Side-chain replacements in an antibody Fv against a Pseudomonadota antibiotic biosynthesis monooxygenase

Target sequence: MSITYVIGFQVRPQQFERFRSLLDGVLDAMRHEPMFVSATLHRAPEDPCRLMLHETWADHQDVLDVQLKRPYRTAWHEALEEVLEGPRKIEVWEPLRSDGRGAFDLVAKSPPTSEASFQHQTNASA

Starting Fv: VH: EVQLQQSGAELVKPGASVKISCKASGYTFTDYRMNWVKQSRGKSLEWIGYIRPKNDKTNYNQRFKGKATLTVDKSSSTAYIQLNSLTSEDSAVYYCARSDVLLESALDYWGQGTSVTVSS VL: DIVMTQTTSSLSASLGDRVTISCRASQDVYFFLNWYQQKPDGTVKLLLYYLSRLASGVPSRFSGSGSGTDYSLTISNLEPEDIATYYCQQSYWPPFTFGGGTKLEIK

Predicted complex (target, then binder):
Amino acid sequence: MSITYVIGFQVRPQQFERFRSLLDGVLDAMRHEPMFVSATLHRAPEDPCRLMLHETWADHQDVLDVQLKRPYRTAWHEALEEVLEGPRKIEVWEPLRSDGRGAFDLVAKSPPTSEASFQHQTNASA
Amino acid sequence: EVQLQQSGAELVKPGASVKISCKASGYTFTDYRMNWVKQSRGKSLEWIGYIRPKNDKTNYNQRFKGKATLTVDKSSSTAYIQLNSLTSEDSAVYYCARSDVLLESALDYWGQGTSVTVSS
Amino acid sequence: DIVMTQTTSSLSASLGDRVTISCRASQDVYFFLNWYQQKPDGTVKLLLYYLSRLASGVPSRFSGSGSGTDYSLTISNLEPEDIATYYCQQSYWPPFTFGGGTKLEIK
Repeated sequence: MSITYVIGFQVRPQQFERFRSLLDGVLDAMRHEPMFVSATLHRAPEDPCRLMLHETWADHQDVLDVQLKRPYRTAWHEALEEVLEGPRKIEVWEPLRSDGRGAFDLVAKSPPTSEASFQHQTNASA
Repeated sequence: EVQLQQSGAELVKPGASVKISCKASGYTFTDYRMNWVKQSRGKSLEWIGYIRPKNDKTNYNQRFKGKATLTVDKSSSTAYIQLNSLTSEDSAVYYCARSDVLLESALDYWGQGTSVTVSS
Repeated sequence: DIVMTQTTSSLSASLGDRVTISCRASQDVYFFLNWYQQKPDGTVKLLLYYLSRLASGVPSRFSGSGSGTDYSLTISNLEPEDIATYYCQQSYWPPFTFGGGTKLEIK
């Protein structure tokens, strides 16, 4: 059963570069996992240290049994108490519908193809 | 087999210090945090803090800052807690317990406990 | 600090019973809820971690669940060796606090 996690972060301003480096390291590795579907990291417009990660996986049990135990998460998990103002807020959702046209710019352009094709239409076009 | 062997019971006078050891075996000592937990008679468990043997980084419960000092000796795979300026409120059983950050800091193996009695 | 509350300090049950021990957190701790068993001789072992995952060697008659800020440990088919005090603990954010414990006795 596919599952979506919506994870909120309040980052300590002095730790922001370290937070981003560690989180990007996890995202860079986890996007290659067989059960990975998608992830989008967001920033609150009014507070650059308030972020939200929306991530979807093909199987909730795989996340609990396999993904949370991946060694590439070690540095990230060890740092959370140091880089965050407080604990993560974690919401769990079952996706009912997903549409996409392509990658969009996080204030910069990014390649569109993988996200545009997750809707079941085999042709790489949105 | 993972084992945590703690030093024996201590009877100490108020104002003194005591140092408790926890010798680890059966795993790679530097891959796991070592935690310390206090239990006063008839009371719940209190998390004191942890130390990361890999780099000596510590995290203390604020209630125990200044009271407890956590150290390790990597060459002997031994963790230590030193308790300073002892009072009767420090009389308790003290446990060491291992945790893995990837298991979300659950305390998966515990020492047998060390009783500290502060005599009046 | 996240406060963990076990309102029931002592519980009596008969052999073979299904027993539920409750724990409440002062805020949602999601999956970061653990359960420990302390035997009368003072030995402590991990029973459950990640809310519901059995620790190594723990019999399947132990189970854990949670919703919102309410968490529970269930023992199906109570056995004599289950005489112990049971503690919940959050490992969500330091300090990693424990509940007050629930002492289980066989009547």

The site on the monooxygenase was largely helical. It ran from Q61, L64, D65, L68 and K69 through R73, T74 and H77 to an acidic cluster of E78, E81 and E82, then along a loop (L84 to R88) into a strand carrying K89 and I90. Binder residues are marked HC (heavy chain) or LC (light chain) and numbered sequentially along each chain, and unmarked residues belong to the target. All structures and all changes in binding were computed, not measured. Each mutant was built on the best design up to that point, the baseline, and compared with it.

LC F96Y added a hydroxyl to a CDR-L3 ring that had only grazed E81. Predicted binding was improved, and the mutant became the baseline. The tyrosine hydrogen-bonded to E81, while HC L102 lost its contact with T74. The gain probably came from giving the carboxylate another donor without giving up the ring.

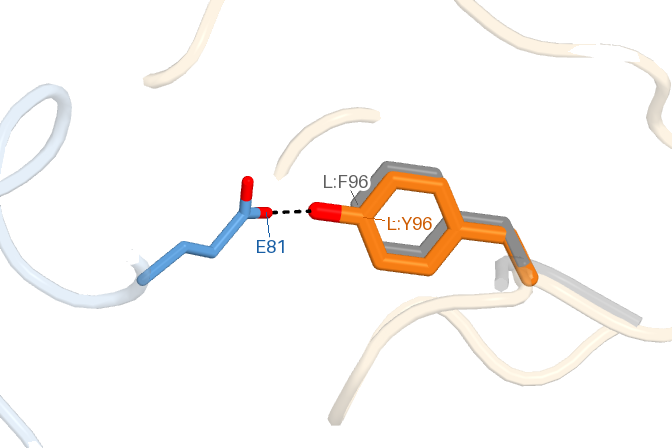
LC F96Y beside E81, with the old side chain in gray, the new one in orange and the target in blue. Here and below, any dashes link polar atoms that lie close in one sampled model; only those that persist from model to model count as bonds in the text.

In HC Y50F/LC Y92R, the CDR-H2 tyrosine being replaced had hydrogen-bonded to E81. The CDR-L3 tyrosine had lain against P87 and R88 and bonded to the R88 backbone. The mutant was a poorer predicted binder and was dropped. LC R92 kept the backbone bond and the P87 contact, but HC F50 could not donate to E81. HC N59 also lost its bond to E81, and salt bridges around the acidic cluster rearranged. The missing donors were a plausible cause, though an arginine near R88 may also have been unwelcome.

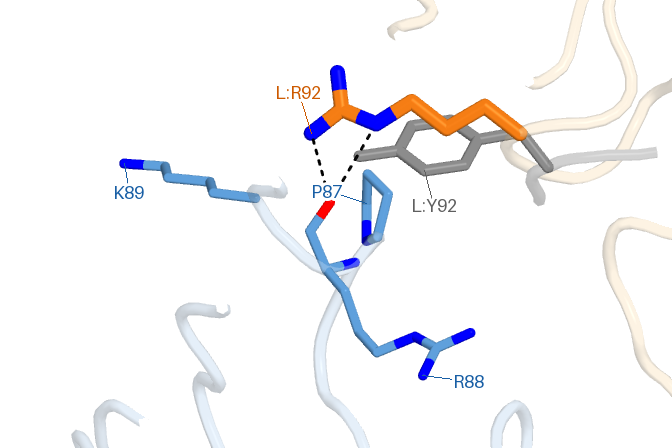
LC Y92R with target residues P87, R88 and K89.

LC R53Q neutralized a CDR-L2 arginine that formed a salt bridge with D65 but also sat near the like charge of K69. Predicted binding was essentially unchanged, so the baseline stayed. The glutamine only brushed Q61, L64 and D65. Losing an attraction and a repulsion together may have roughly canceled out.

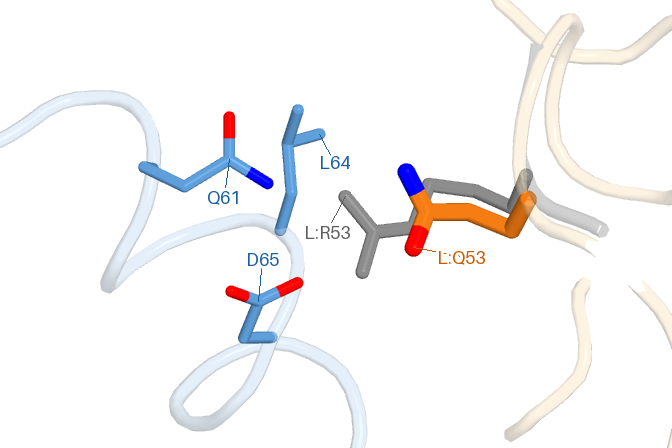
LC R53Q with target residues Q61, L64 and D65.

LC P94H replaced a CDR-L3 proline that rested against E81. The mutant was far inferior by the score and was discarded. It could not be placed on the target with confidence, so its contacts were unknown. The proline may have held the loop in shape, or histidine may have been too large for the space beside E81.

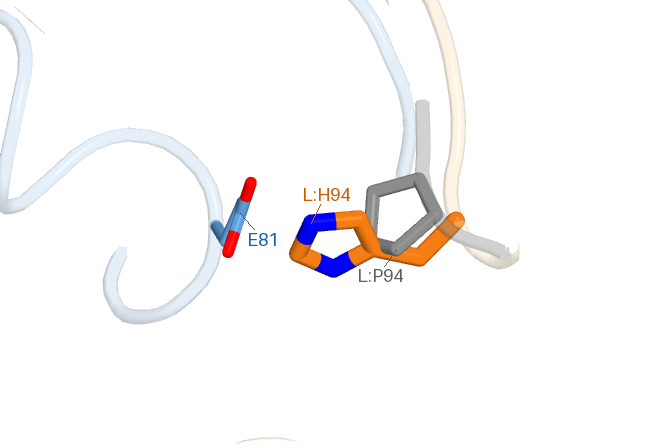
LC P94H overlaid on the baseline pose, next to E81.

HC V101N/LC Y30T changed a CDR-H3 valine lying against H77 and E78 and a CDR-L1 tyrosine lying against K89 and I90. The modelled interaction got weaker, and neither replacement was kept. Both new side chains made only glancing contact, and the pose shifted. A few contacts appeared, including a salt bridge from HC E104 to R88, while those of HC R52 with E82, HC L102 with R73 and LC W93 with L80 disappeared. Reduced packing at two separate points probably loosened the fit, but their shares could not be separated.

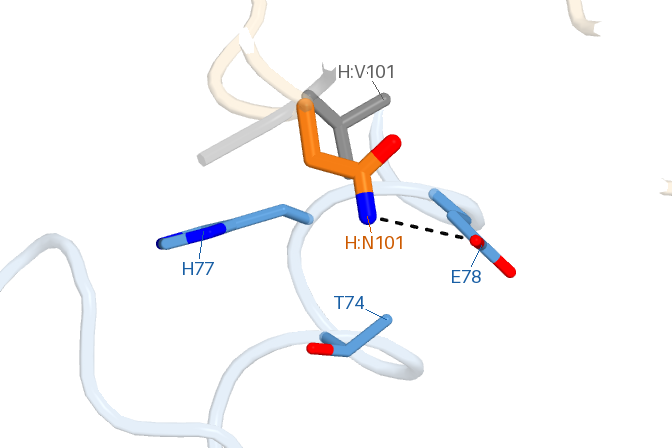
HC V101N with target residues T74, H77 and E78.

HC E104M/L107M put two methionines into CDR-H3. The glutamate had been in marginal contact with L68, H77 and R88, and the leucine had no lasting contact with the target. The pair was predicted to improve binding and was carried forward. HC M104 settled against L68 and H77, whereas HC M107 stayed out of the interface. A flexible nonpolar chain probably suited that leucine and histidine surface better than a poorly paired charge, although neither replacement was tested alone.

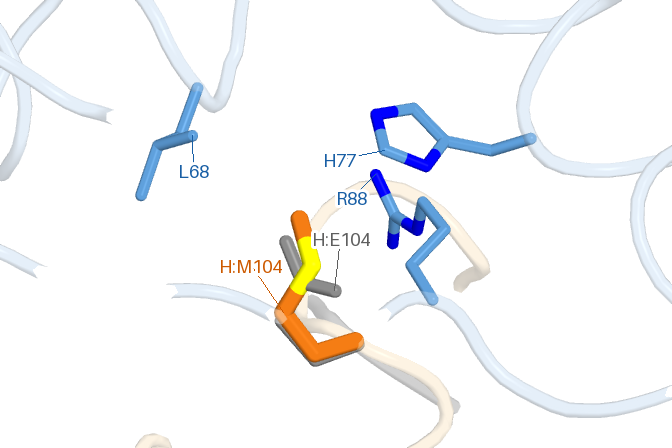
HC E104M with target residues L68, H77 and R88.

HC L102I moved the branch point of a CDR-H3 side chain that touched K69 and R73. Predicted binding was reduced, and leucine was retained. Isoleucine still met K69 but no longer met R73. Branching closer to the backbone apparently left it less able to cover the nonpolar stems of both residues.

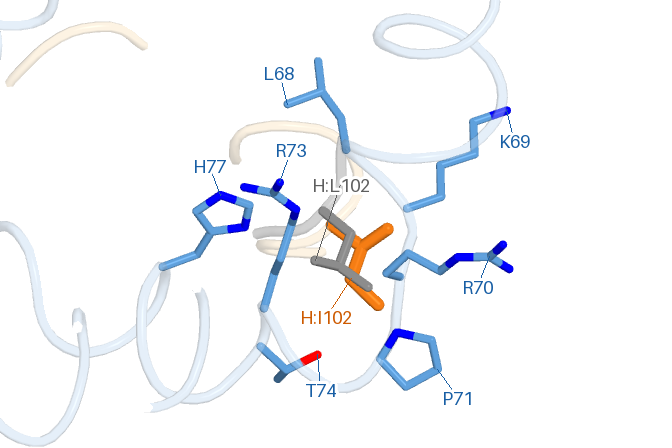
HC L102I beside the target stretch from L68 to H77, including K69 and R73.

LC Y92S removed the CDR-L3 ring that lay on P87 and R88 and belonged to a residue bonded to the R88 backbone. This mutant was superior by the score and became the baseline. Serine itself hardly reached P87, but LC F31 gained contact with I90 and LC W93 with E85. A small residue here may have let neighboring aromatics sit better, something the long arginine tried earlier would not have offered.

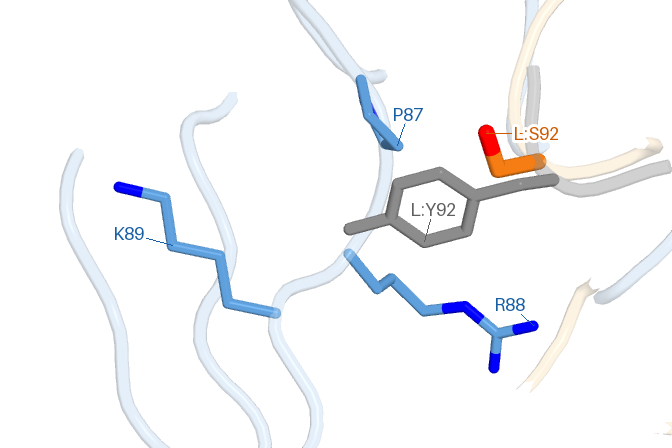
LC Y92S with target residues P87, R88 and K89.

HC Y50K/LC Y96V replaced two tyrosines that each hydrogen-bonded to E81. The combination was predicted to impair binding and was set aside. HC K50 formed a salt bridge with E81, but LC V96 made no lasting contact. HC R33 lost its own bridge to E81, and HC R52 and HC K57 lost packing against E78 and E82, respectively. The lysine seemed to displace an existing charge partner, leaving little to make up for the two lost hydroxyls.

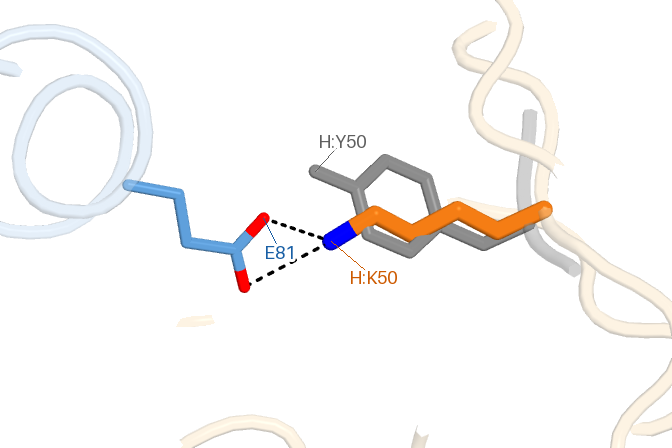
HC Y50K next to target residue E81.

HC V101L lengthened the CDR-H3 valine, which in this baseline touched T74, H77 and E78. The modelled interaction weakened, so valine stayed. Leucine kept only the E78 contact. HC R52 traded its salt bridge with E78 for a backbone hydrogen bond, and HC L102 came away from R73. Together with the earlier asparagine mutant, this suggested that the spot on the helix called for valine's compact shape as well as its nonpolar character.

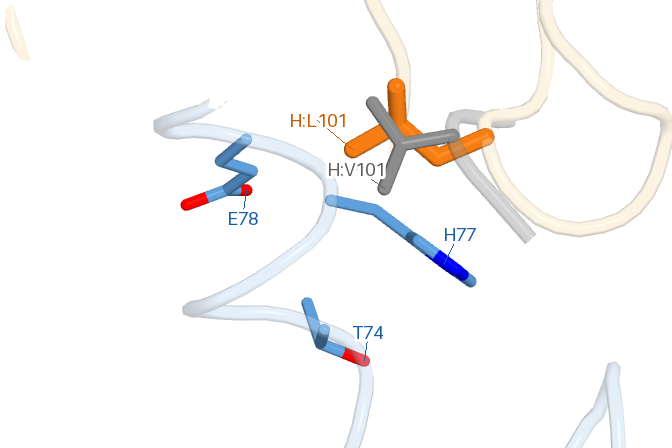
HC V101L with target residues T74, H77 and E78.

LC W93S cut back the CDR-L3 tryptophan that spanned E81, L84, E85, G86 and P87. Predicted binding was sharply reduced, and the replacement was rejected. No reliable pose emerged. The broad indole had probably anchored the Fv where the helix ran into the loop, over a surface serine was too small to cover.

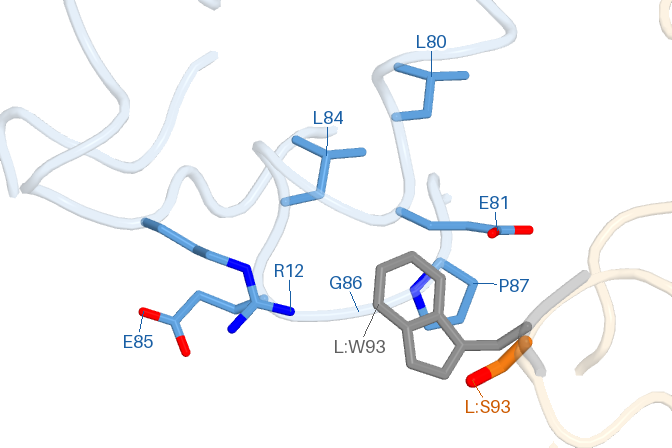
LC W93S superimposed on the baseline pose, with E81 and the L84 to P87 loop among the residues drawn.

LC L51T/R53Q combined two CDR-L2 replacements. The leucine had no lasting target contact, while the arginine lay against L64 and formed a salt bridge with D65. The mutant was a better predicted binder and took over as the baseline. LC T51 stayed off the target, but LC Q53 now hydrogen-bonded to D65 and the L64 backbone while keeping contact with L64. LC Y49, in the framework, gained a bond to K69, and LC Y30 reached P87. HC K57 lost packing with E82, as did HC V101 with T74. Since LC R53Q alone had made little difference earlier, the threonine may have helped position the loop, although the baseline had also changed in between.

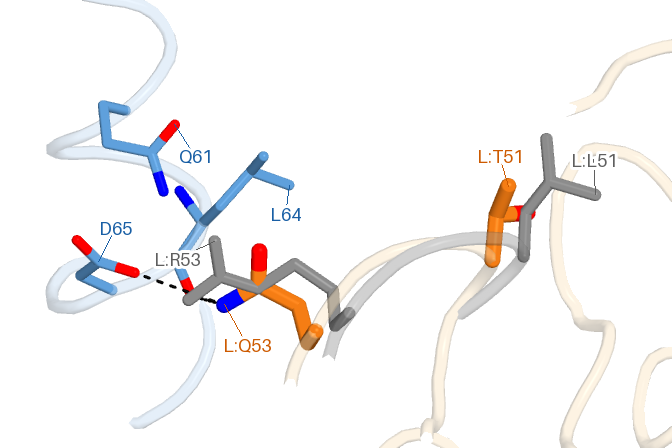
LC L51T/R53Q with target residues Q61, L64 and D65.

HC S99N/M107L altered two CDR-H3 residues that had no persistent contact with the target. Predicted binding was about the same, and the baseline was kept. Neither new residue reached the target. That leucine could return at HC 107 without evident cost pointed to HC M104 as the source of the earlier gain, though the accompanying asparagine left some doubt.

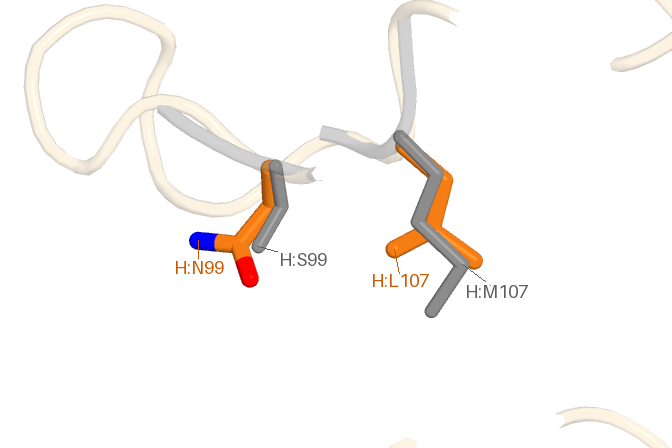
HC S99N/M107L, with no target residue near enough to be drawn.

HC N59Y/LC Y30D replaced a CDR-H2 asparagine bonded to E81 and the CDR-L1 tyrosine that by now covered P87, R88, K89 and I90. The mutant was inferior by the score and was not adopted. LC D30 made a salt bridge with K89, touched I90 and bonded to its backbone, but left P87 and R88 uncovered. HC Y59 only skimmed E81. LC F31 lost I90, while HC V101 regained T74. The new polar contacts apparently did not repay the loss of an aromatic face and an E81 donor, and either loss could have dominated.

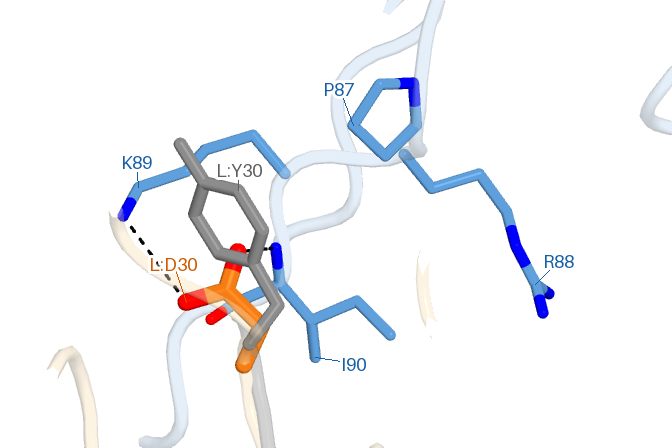
LC Y30D with target residues P87, R88, K89 and I90.

LC Y96P put proline in place of the CDR-L3 tyrosine that hydrogen-bonded to E81. The modelled interaction became much weaker, and tyrosine was retained. The mutant had no dependable pose. Phenylalanine had supported a pose without that bond, so the loss of the ring or a distorted loop backbone probably added to the damage.

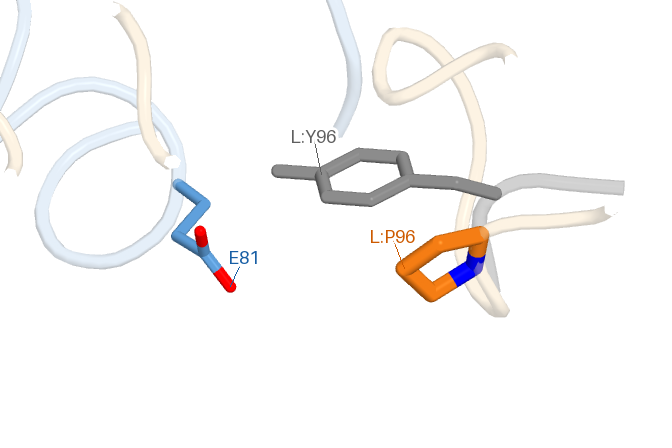
LC Y96P next to target residue E81.

LC W93N exchanged the tryptophan lying across E81 and L84 to P87 for a small amide. It was predicted to impair binding severely and was discarded. As with serine, no trustworthy placement was found. Hydrogen-bonding capacity seemed to be no substitute for the large, flat ring.

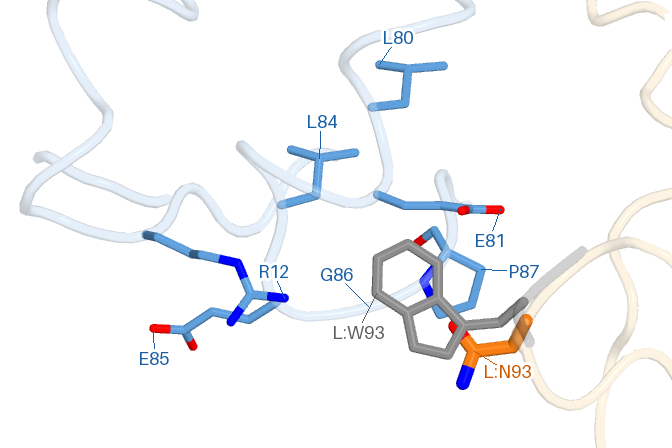
LC W93N overlaid on the baseline pose, with E81 and the L84 to P87 loop among the residues drawn.

The best design overall carried HC E104M/L107M and LC L51T/R53Q/Y92S/F96Y. It was a far better predicted binder than the starting Fv, and its interface was modelled with confidence.

Final Fv: VH: EVQLQQSGAELVKPGASVKISCKASGYTFTDYRMNWVKQSRGKSLEWIGYIRPKNDKTNYNQRFKGKATLTVDKSSSTAYIQLNSLTSEDSAVYYCARSDVLLMSAMDYWGQGTSVTVSS VL: DIVMTQTTSSLSASLGDRVTISCRASQDVYFFLNWYQQKPDGTVKLLLYYTSQLASGVPSRFSGSGSGTDYSLTISNLEPEDIATYYCQQSSWPPYTFGGGTKLEIK

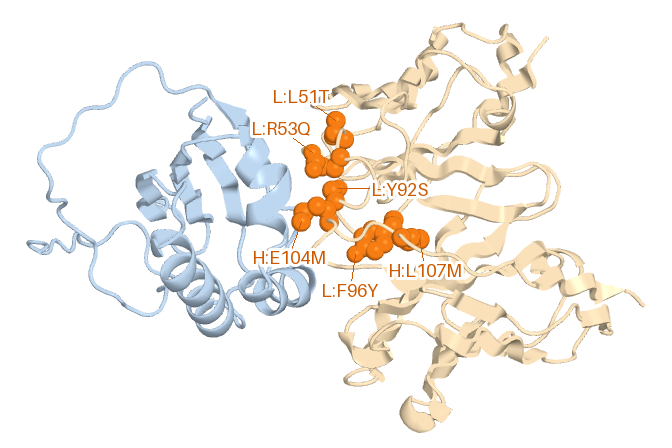
The final complex, with the target in pale blue, the Fv in pale orange and side chains that differ from the start as orange spheres.

The predictions favored surrounding E81 with hydrogen-bond donors at HC Y50, HC N59 and LC Y96, backed by positive charges at HC R33, HC R52 and HC K57 facing the acidic cluster. They depended heavily on CDR-L3, with tryptophan at LC 93 over the L84 to P87 loop and proline at LC 94, and preferred a small serine at LC 92. Along the helical surface they favored closely fitted nonpolar side chains: HC V101 on H77 and E78, HC L102 on K69 and R73, and probably HC M104 on L68 and H77. Aromatics at LC 30 to 32 covered the strand around I90, and a neutral glutamine at LC 53, accompanied by LC T51, suited L64 and D65.

The predictions argued against shrinking LC W93, moving proline out of LC 94 or into LC 96, and reshaping HC V101 or HC L102 even conservatively. They also disfavored the paired replacements that gave up E81 donors or the LC Y30 ring, even when a new salt bridge formed.